The target was a DUF6972 domain-containing protein from Cyanophyceae.

Target sequence: MPLEDGDKRKPPRGLNLAERHVQKHLPDTPQMLKLLKEDGKAHVFNDLQTLLEVTEALFESGEFVGTVRGHERYGMYFDRAIGYRIDLEGTRLPLYFAEMKIIKGEYHVIPRTKPSEVI

Starting nanobody, numbered sequentially along its chain: QVQLVETGGGLVQPGGSLRLSCTASGYIFASYAMNWVRQAPGKGLEWLSGIRFLGGTTYYVDSVKGRFTISRDNAKNTLYLQMNSLQPDDTAVYFCARDKGISFSLSSLNYWGQGTQVTVSS

A model of the two together, with the target as the first chain:
Amino acid sequence: MPLEDGDKRKPPRGLNLAERHVQKHLPDTPQMLKLLKEDGKAHVFNDLQTLLEVTEALFESGEFVGTVRGHERYGMYFDRAIGYRIDLEGTRLPLYFAEMKIIKGEYHVIPRTKPSEVI
Amino acid sequence: QVQLVETGGGLVQPGGSLRLSCTASGYIFASYAMNWVRQAPGKGLEWLSGIRFLGGTTYYVDSVKGRFTISRDNAKNTLYLQMNSLQPDDTAVYFCARDKGISFSLSSLNYWGQGTQVTVSS
């Protein structure tokens, strides 16, 4: 899915990490398992190494996707799977997109199938 | 509680070497860029060097390039500064500091250690 035309905005580089959101996007953590149980699915990076590589790439090359519920999103596609969505049956869908979400001066990163829907 | 503790300072003769260490606790060390800063007697803070999350990208102020090497060991939660060819004007208190994001500037550093003294003297 294409990013919005003409918006070349890059993420601010001086944002604090919302560290509390890291573990739920890593495989087999208690936080990921809680989301899987509660939401029926979880989105995770392949591992912490991949999460960090994606984060560095988003700071360098992420593009403004839009605003979802007042929260700016910056995203990019990757040419390899960076993570997967897992459901309660254990079915995995490979993920090739990632977003940096910004709330009140903090950021965290989320692997996704495509850019968040803006409304 | 975020804590940063510098060690490895001391007295050294001109031309000598020291390795500074900064041990981090209270946060996910690997998820943050890290910096070294120094303050010479009676002077302001001088940003020296920075390193990204994974250690593959490093930055230096011109006056220390080729003499100082920043590195990190994420498994040990430790940041390093190898200082070679030390000169009297390298005398300072050396601080490690955690970056917000990857800005690598004095204004982006939100947690600091207490510093370690390095003195270069004959």
């Amino acid at each position: 899915m294409p990013l919005e035309d003409g918006d070349k905005r890059k993420p601010p580089r001086g944002l604090n990490l919302a560290e509390r959101h890291v573990q739920k996007h890593l495989p087999d953590t208690p936080q990921m398992l809680k989301l899987l149980k509660e939401d029926g699915k979880a989105h995770v990076f392949n591992d912490l190494q991949t999460l960090l590589e994606v984060t560095e790439a988003l700071f360098e090359s992420g593009e403004f996707v839009g605003t979802v519920r007042g929260h700016e999103r910056y995203g990019m596609y990757f040419d390899r799977a960076i993570g997967y969505r897992i459901d309660l049956e254990g079915t995995r869908l490979p993920l090739y997109f990632a977003e940096m979400k910004i709330i009140k001066g903090e950021y965290h990163v989320i692997p996704r199938t495509k850019p968040s829907e803006v409304i | 509680q975020v804590q940063l503790v510098e060690t490895g300072g001391g007295l050294v003769q001109p031309g000598g070497s020291l390795r500074l260490s900064c041990t981090a606790s209270g946060y996910i060390f690997a998820s943050y860029a890290m910096n070294w800063v120094r303050q010479a007697p009676g002077k302001g803070l001088e940003w020296l060097s920075g390193i990204r999350f994974l250690g593959g990208t490093t930055y230096y102020v011109d006056s220390v390039k080729g003499r100082f090497t920043i590195s990190r060991d994420n498994a040990k939660n430790t940041l390093y500064l190898q200082m070679n060819s030390l000169q009297p004007d390298d005398t300072a208190v050396y601080f490690c500091a955690r970056d917000k994001g990857i800005s690598f500037s004095l204004s982006s550093l939100n947690y600091w250690g207490q510093g370690t003294q390095v003195t270069v003297s004959s």

All structures and binding effects described here were predicted by computation, and none was measured.

## Variant 1: R52Y

The CDR2 swap R52Y greatly reduced predicted binding relative to the starting design, which remained the baseline. The binder's arginine had rested against target E56 and E60 and formed a salt bridge with E60, despite the like charge of target R13 nearby. The tyrosine variant could not be placed reliably on the target. A neutral ring cannot supply that salt bridge, which may explain the loss.

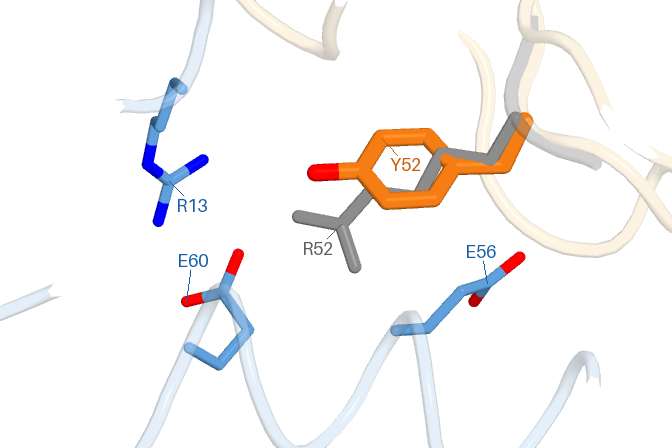
R52Y laid onto the earlier design's pose, with the old side chain in gray, the new one in orange and target R13, E56 and E60 in blue. Here and below, any dashes link polar atoms that lie close in one sampled model; the description keeps to bonds found in a majority of the models.

## Variant 2: S103A

Predicted binding improved with S103A in CDR3, and this variant became the baseline. The serine had hydrogen-bonded to the backbone of target R13 and G14, whereas alanine only grazed those loop residues. The contacts alone did not explain the gain. A hydroxyl must shed water to bond across an interface, however, and this one may not have repaid that cost.

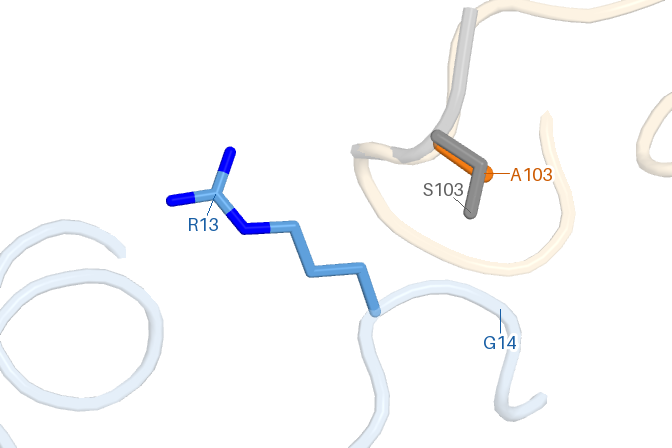
The S103A swap beside target R13 and G14.

## Variant 3: Y27N

In CDR1, Y27N reduced predicted binding and was not kept. The tyrosine had made only glancing contact with target E19, and asparagine made no lasting contact with the target. The neighboring binder residue I28 lost its backbone hydrogen bond to E19, while binder R98 gained a salt bridge to the same glutamate. The ring may therefore have acted indirectly, by holding CDR1 in a suitable shape.

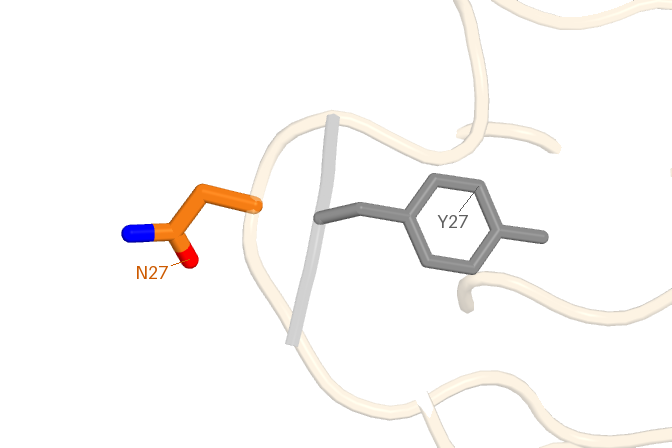
Y27N with the old binder laid onto the new pose and no target residue near enough to be drawn.

## Variant 4: R98N

The CDR3 swap R98N also reduced predicted binding, leaving the baseline as it was. Neither the baseline's arginine nor the new asparagine touched the target consistently. Elsewhere, binder R52 lost its close packing against target E60. An effect on loop shape or on attraction to the target's acidic residues was possible, but the contacts gave no direct explanation.

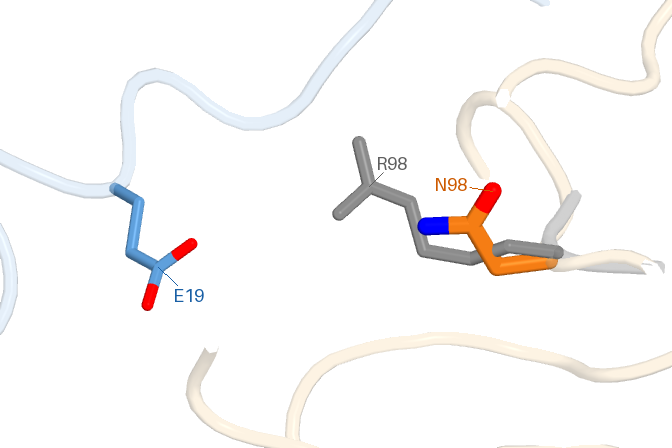
The R98N swap, shown with target E19.

## Variant 5: R52Y

Applied again, now to the baseline carrying S103A, R52Y sharply reduced predicted binding and was set aside. The swap once more removed the arginine that lay against target E56 and paired with E60, and no dependable binding arrangement emerged. The same result in two backgrounds supported the inference that this acidic stretch of helix favored a positive partner at binder position 52.

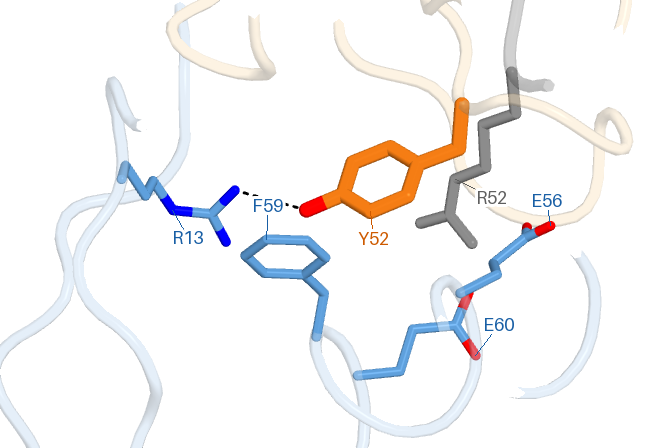
R52Y with target R13, E56, F59 and E60.

## Variant 6: G101A

Predicted binding was greatly reduced by G101A in CDR3, so glycine stayed. It had lightly brushed target R13, G14 and L15, and with alanine the complex could not be modelled with confidence. Glycine fits tight spaces and adopts backbone angles that are costly for other residues. Either property could have made even an added methyl group disruptive so near the target loop.

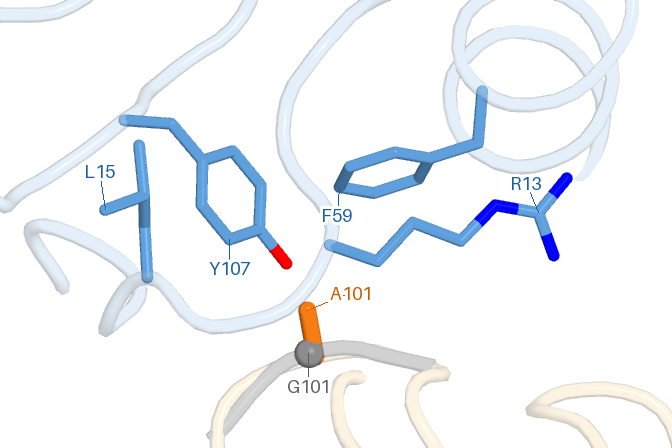
G101A among target R13, L15, F59 and Y107.

## Variant 7: F53K

The swap F53K in CDR2 strongly reduced predicted binding and was discarded. Phenylalanine had lain against L52, T55, E56 and F59 on the target helix, with a backbone hydrogen bond to E56. The lysine variant had no well-defined position on the target. Although there were glutamates nearby, a flexible, charged chain was probably a poor substitute for a broad ring over this largely nonpolar patch.

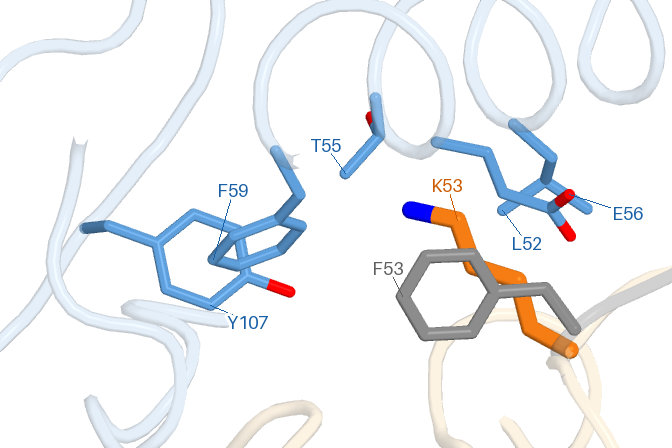
F53K laid onto the earlier design's pose, with target L52, T55, E56, F59 and Y107.

## Variant 8: I28L

With I28L in CDR1, predicted binding improved, and the swap joined S103A in the baseline. Leucine kept isoleucine's backbone hydrogen bond to target E19 and its contacts with E19 and V22. The differences appeared in CDR3, where binder K100 gained contact with target G14 and binder G101 formed a main-chain hydrogen bond with target L15. Moving the side-chain branch one carbon outward may have let the whole binder settle more favorably.

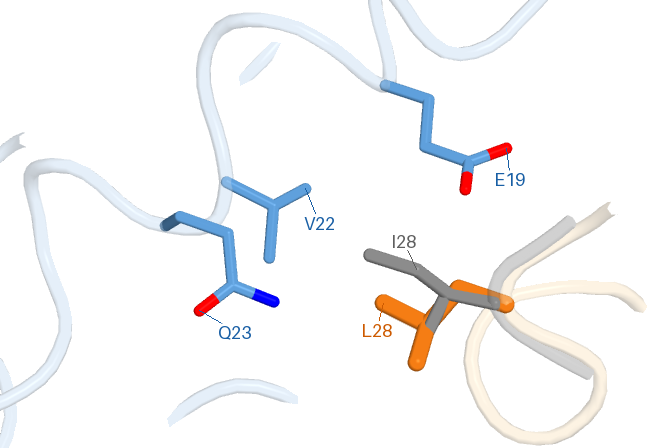
I28L next to target E19, V22 and Q23.

## Variant 9: Y32T

A large reduction in predicted binding followed the CDR1 swap Y32T, which was not carried forward. Tyrosine had pressed against target L17 and E19 and hydrogen-bonded to E19, while threonine made no persistent contact. Binder L28 traded target V22 for L48, binder F53 lost contact with target L52, and the bond between binder G101 and target L15 disappeared. Threonine retained a hydroxyl but apparently lacked the reach to use it.

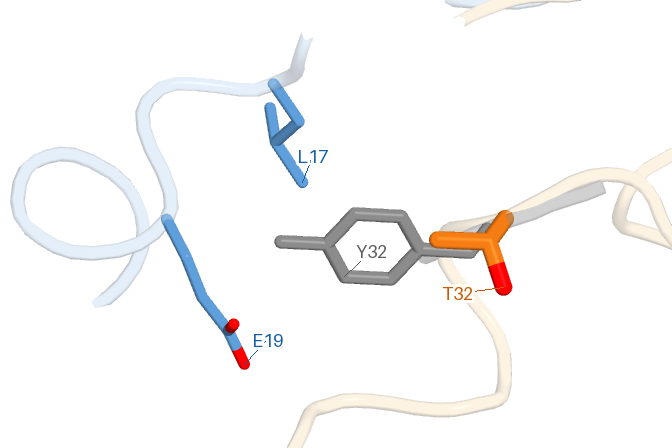
Y32T with target L17 and E19.

## Variant 10: Y32V

At the same position, Y32V greatly reduced predicted binding, and the baseline again kept tyrosine. Valine held neither target L17 nor E19. Binder L28 gained contact with target L48 and stopped packing against E19, while binder G101 and A103 lost the main-chain hydrogen bonds they made in the baseline to target L15 and R13, respectively. Since a polar and a nonpolar residue of similar shape both fared badly, the missing length and ring seemed the likelier cause.

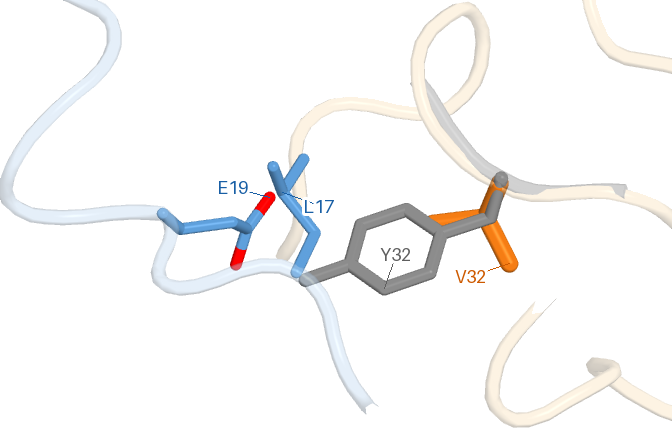
Y32V with target L17 and E19.

## Variant 11: G101D

The CDR3 swap G101D reduced predicted binding by a wide margin and was dropped. In place of glycine's main-chain hydrogen bond with target L15, aspartate contacted target R13 and F59 and hydrogen-bonded to the backbone of G14. Binder L28 lost its packing against target E19, as did binder L54 against target E56, and binder R52 no longer lay near target R13. Together with G101A, this suggested that a side chain here disturbed the wider fit, even when it made contacts of its own.

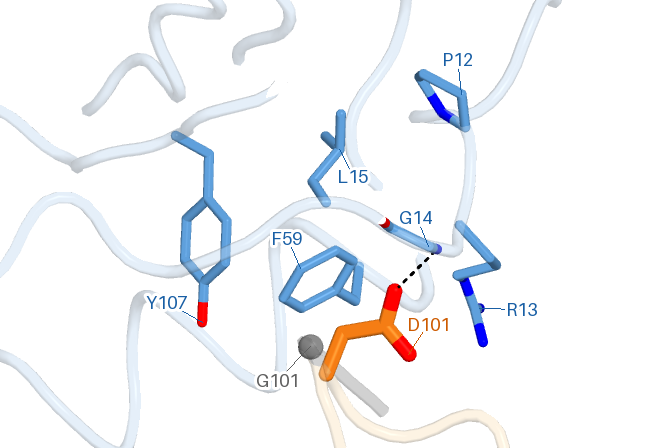
G101D among target P12, R13, G14, L15, F59 and Y107.

## Variant 12: S31V

S31V in CDR1 improved predicted binding and entered the baseline alongside I28L and S103A. Serine had only skimmed target L17, L48, L52 and Y107, whereas valine nestled against L17 and L52. A branched hydrocarbon probably suited this leucine-rich surface better than a small polar group. The gain came even though binder K100 lost contact with target G14 and binder G101 lost its hydrogen bond to target L15, so neither interaction appeared essential.

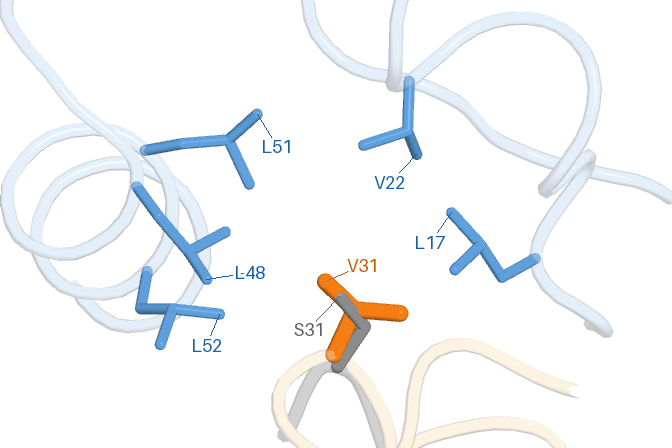
S31V with target L17, V22, L48, L51 and L52.

## Variant 13: L54R

Predicted binding was sharply reduced by L54R in CDR2, and the baseline stood. Leucine had contacted target L52, E53 and E56, with a backbone hydrogen bond to E56. Arginine still touched L52 and E53 and formed salt bridges with both glutamates, but the backbone bond was gone. Binder F53 also lost its own backbone bond to target E56 and its contact with target F59. The new charge pairs apparently could not make up for a poorer seating of CDR2 on the helix.

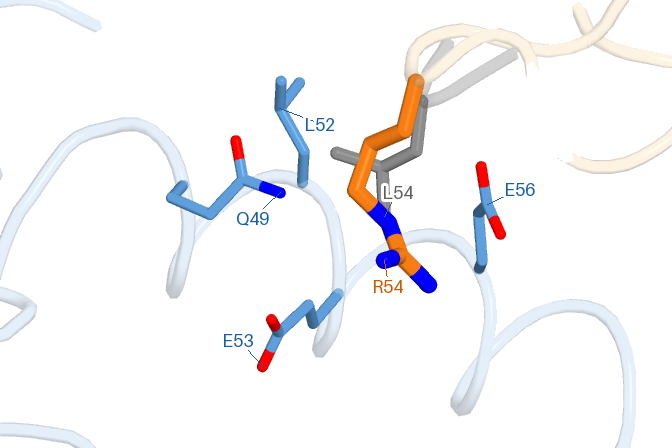
L54R beside target Q49, L52, E53 and E56.

## Variant 14: Y32L

Y32L in CDR1 left predicted binding greatly reduced and was not retained. Leucine reached target L17, unlike threonine or valine, but it reproduced neither tyrosine's packing against target E19 nor the hydrogen bond. Binder L28 lost its backbone bond to E19, and binder F53 lost contact with target L52. A new contact from binder A30 to target L52 and a salt bridge from binder R98 to E19 did not compensate. All three replacements thus pointed to the value of engaging L17 and E19 together.

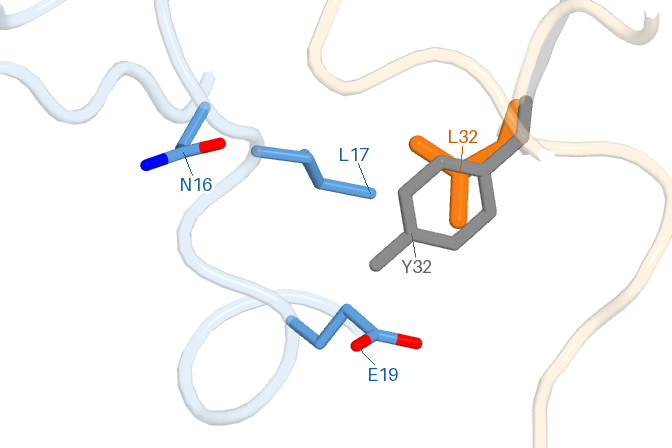
Y32L with target N16, L17 and E19.

## Variant 15: K100H

In CDR3, K100H strongly reduced predicted binding, so lysine remained. Lysine had simply leaned against target N16. Histidine touched both G14 and N16 of the target and hydrogen-bonded to each, reaching G14 through its backbone, while binder N110 lost its hydrogen bond to N16. Competition for N16 or the loss of positive charge may have contributed, although the contacts did not account for so large an effect.

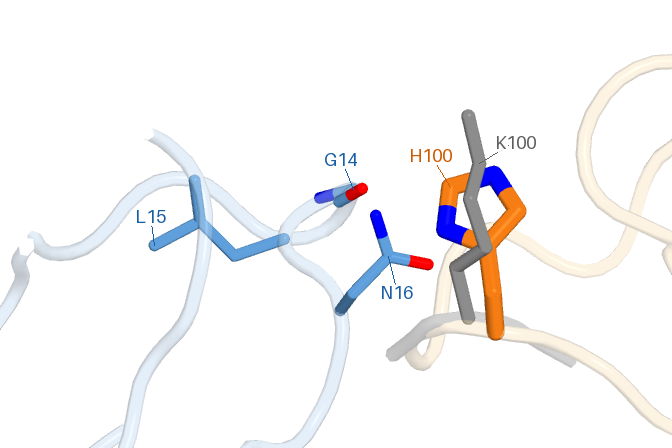
K100H alongside target G14, L15 and N16.

## Variant 16: L54Y

The CDR2 swap L54Y brought a large reduction in predicted binding and was left out. Leucine had fitted against target L52, E53 and E56, but the tyrosine variant gave no trustworthy model from which to read new contacts. Taken with L54R, the result suggested that longer or bulkier side chains kept this loop from lying close to the helix.

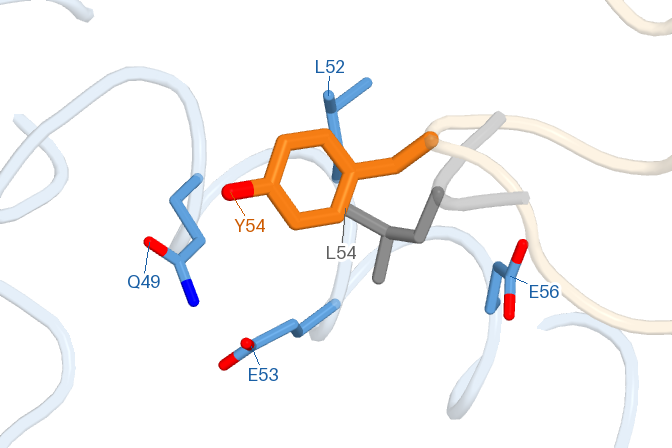
L54Y beside target Q49, L52, E53 and E56.

## Variant 17: I102G

With I102G in CDR3, predicted binding was greatly reduced, and isoleucine was kept. It had contacted target R13 and F59 while forming a main-chain hydrogen bond with R13, thereby linking the target's loop and helix. The placement of the glycine variant was uncertain. Removing the side chain probably cost nonpolar packing and may also have made CDR3 too flexible to hold its backbone pairing.

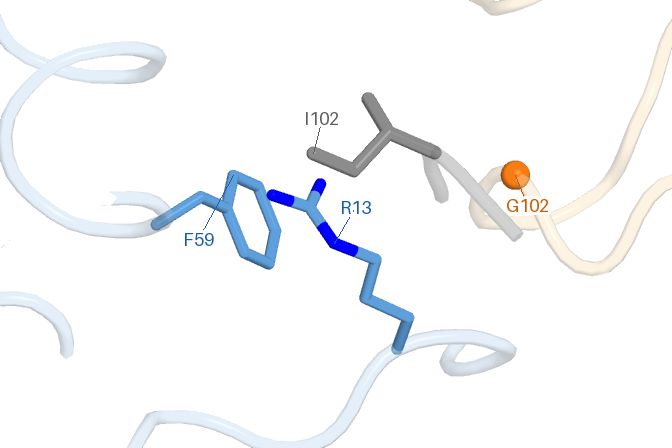
I102G with target R13 and F59.

## What the predictions favored

The best design was variant 12, which carried I28L, S31V and S103A. Its predicted binding was greatly improved over the start, and its interface was modelled with confidence.

Final nanobody sequence: QVQLVETGGGLVQPGGSLRLSCTASGYLFAVYAMNWVRQAPGKGLEWLSGIRFLGGTTYYVDSVKGRFTISRDNAKNTLYLQMNSLQPDDTAVYFCARDKGIAFSLSSLNYWGQGTQVTVSS

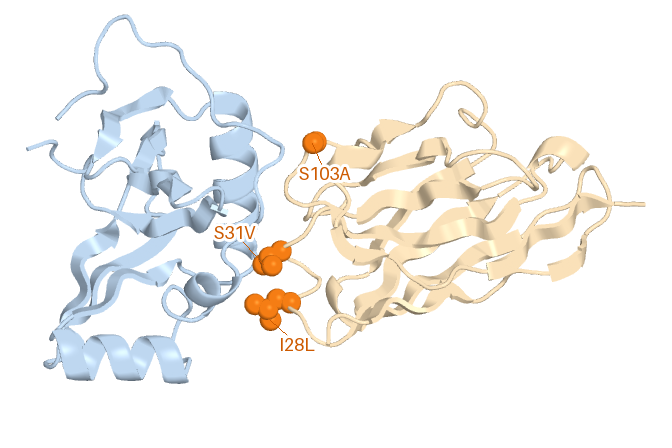
The whole final complex, with the target in pale blue, the binder in pale orange and the side chains that differ from the start as orange spheres.

In CDR1, the predictions favored leucine at position 28, against target E19, and valine at 31, against target L17 and L52. Position 32 called for tyrosine, the only residue tried there that both reached L17 and hydrogen-bonded to E19. Binder Y27, like R98 in CDR3, was worth keeping despite having little direct contact.

In CDR2, they favored a positive residue, an aromatic one and an aliphatic one in a row along the target helix. Binder R52 paired with target E60, binder F53 covered the patch between target L52 and F59, and binder L54 joined F53 in making backbone hydrogen bonds to target E56.

In CDR3, the preferred arrangement had lysine at 100 and asparagine at 110 meeting target N16, although N110 was never varied. Glycine was favored at 101, a substantial nonpolar side chain at 102 against target R13 and F59, and alanine over serine at 103. The last two positions both paired with the main chain of R13.

The predictions argued against shortening binder Y32, replacing R52 with a neutral ring, putting a charge at 53, enlarging L54, adding a side chain at 101 or removing the one at 102. They also gave no automatic reward for extra polar contacts, since L54R, K100H and G101D each made new ones while predicted binding fell steeply. The swaps they favored were small and nonpolar, and preserved the binder's hold on target R13, E19, E56 and E60.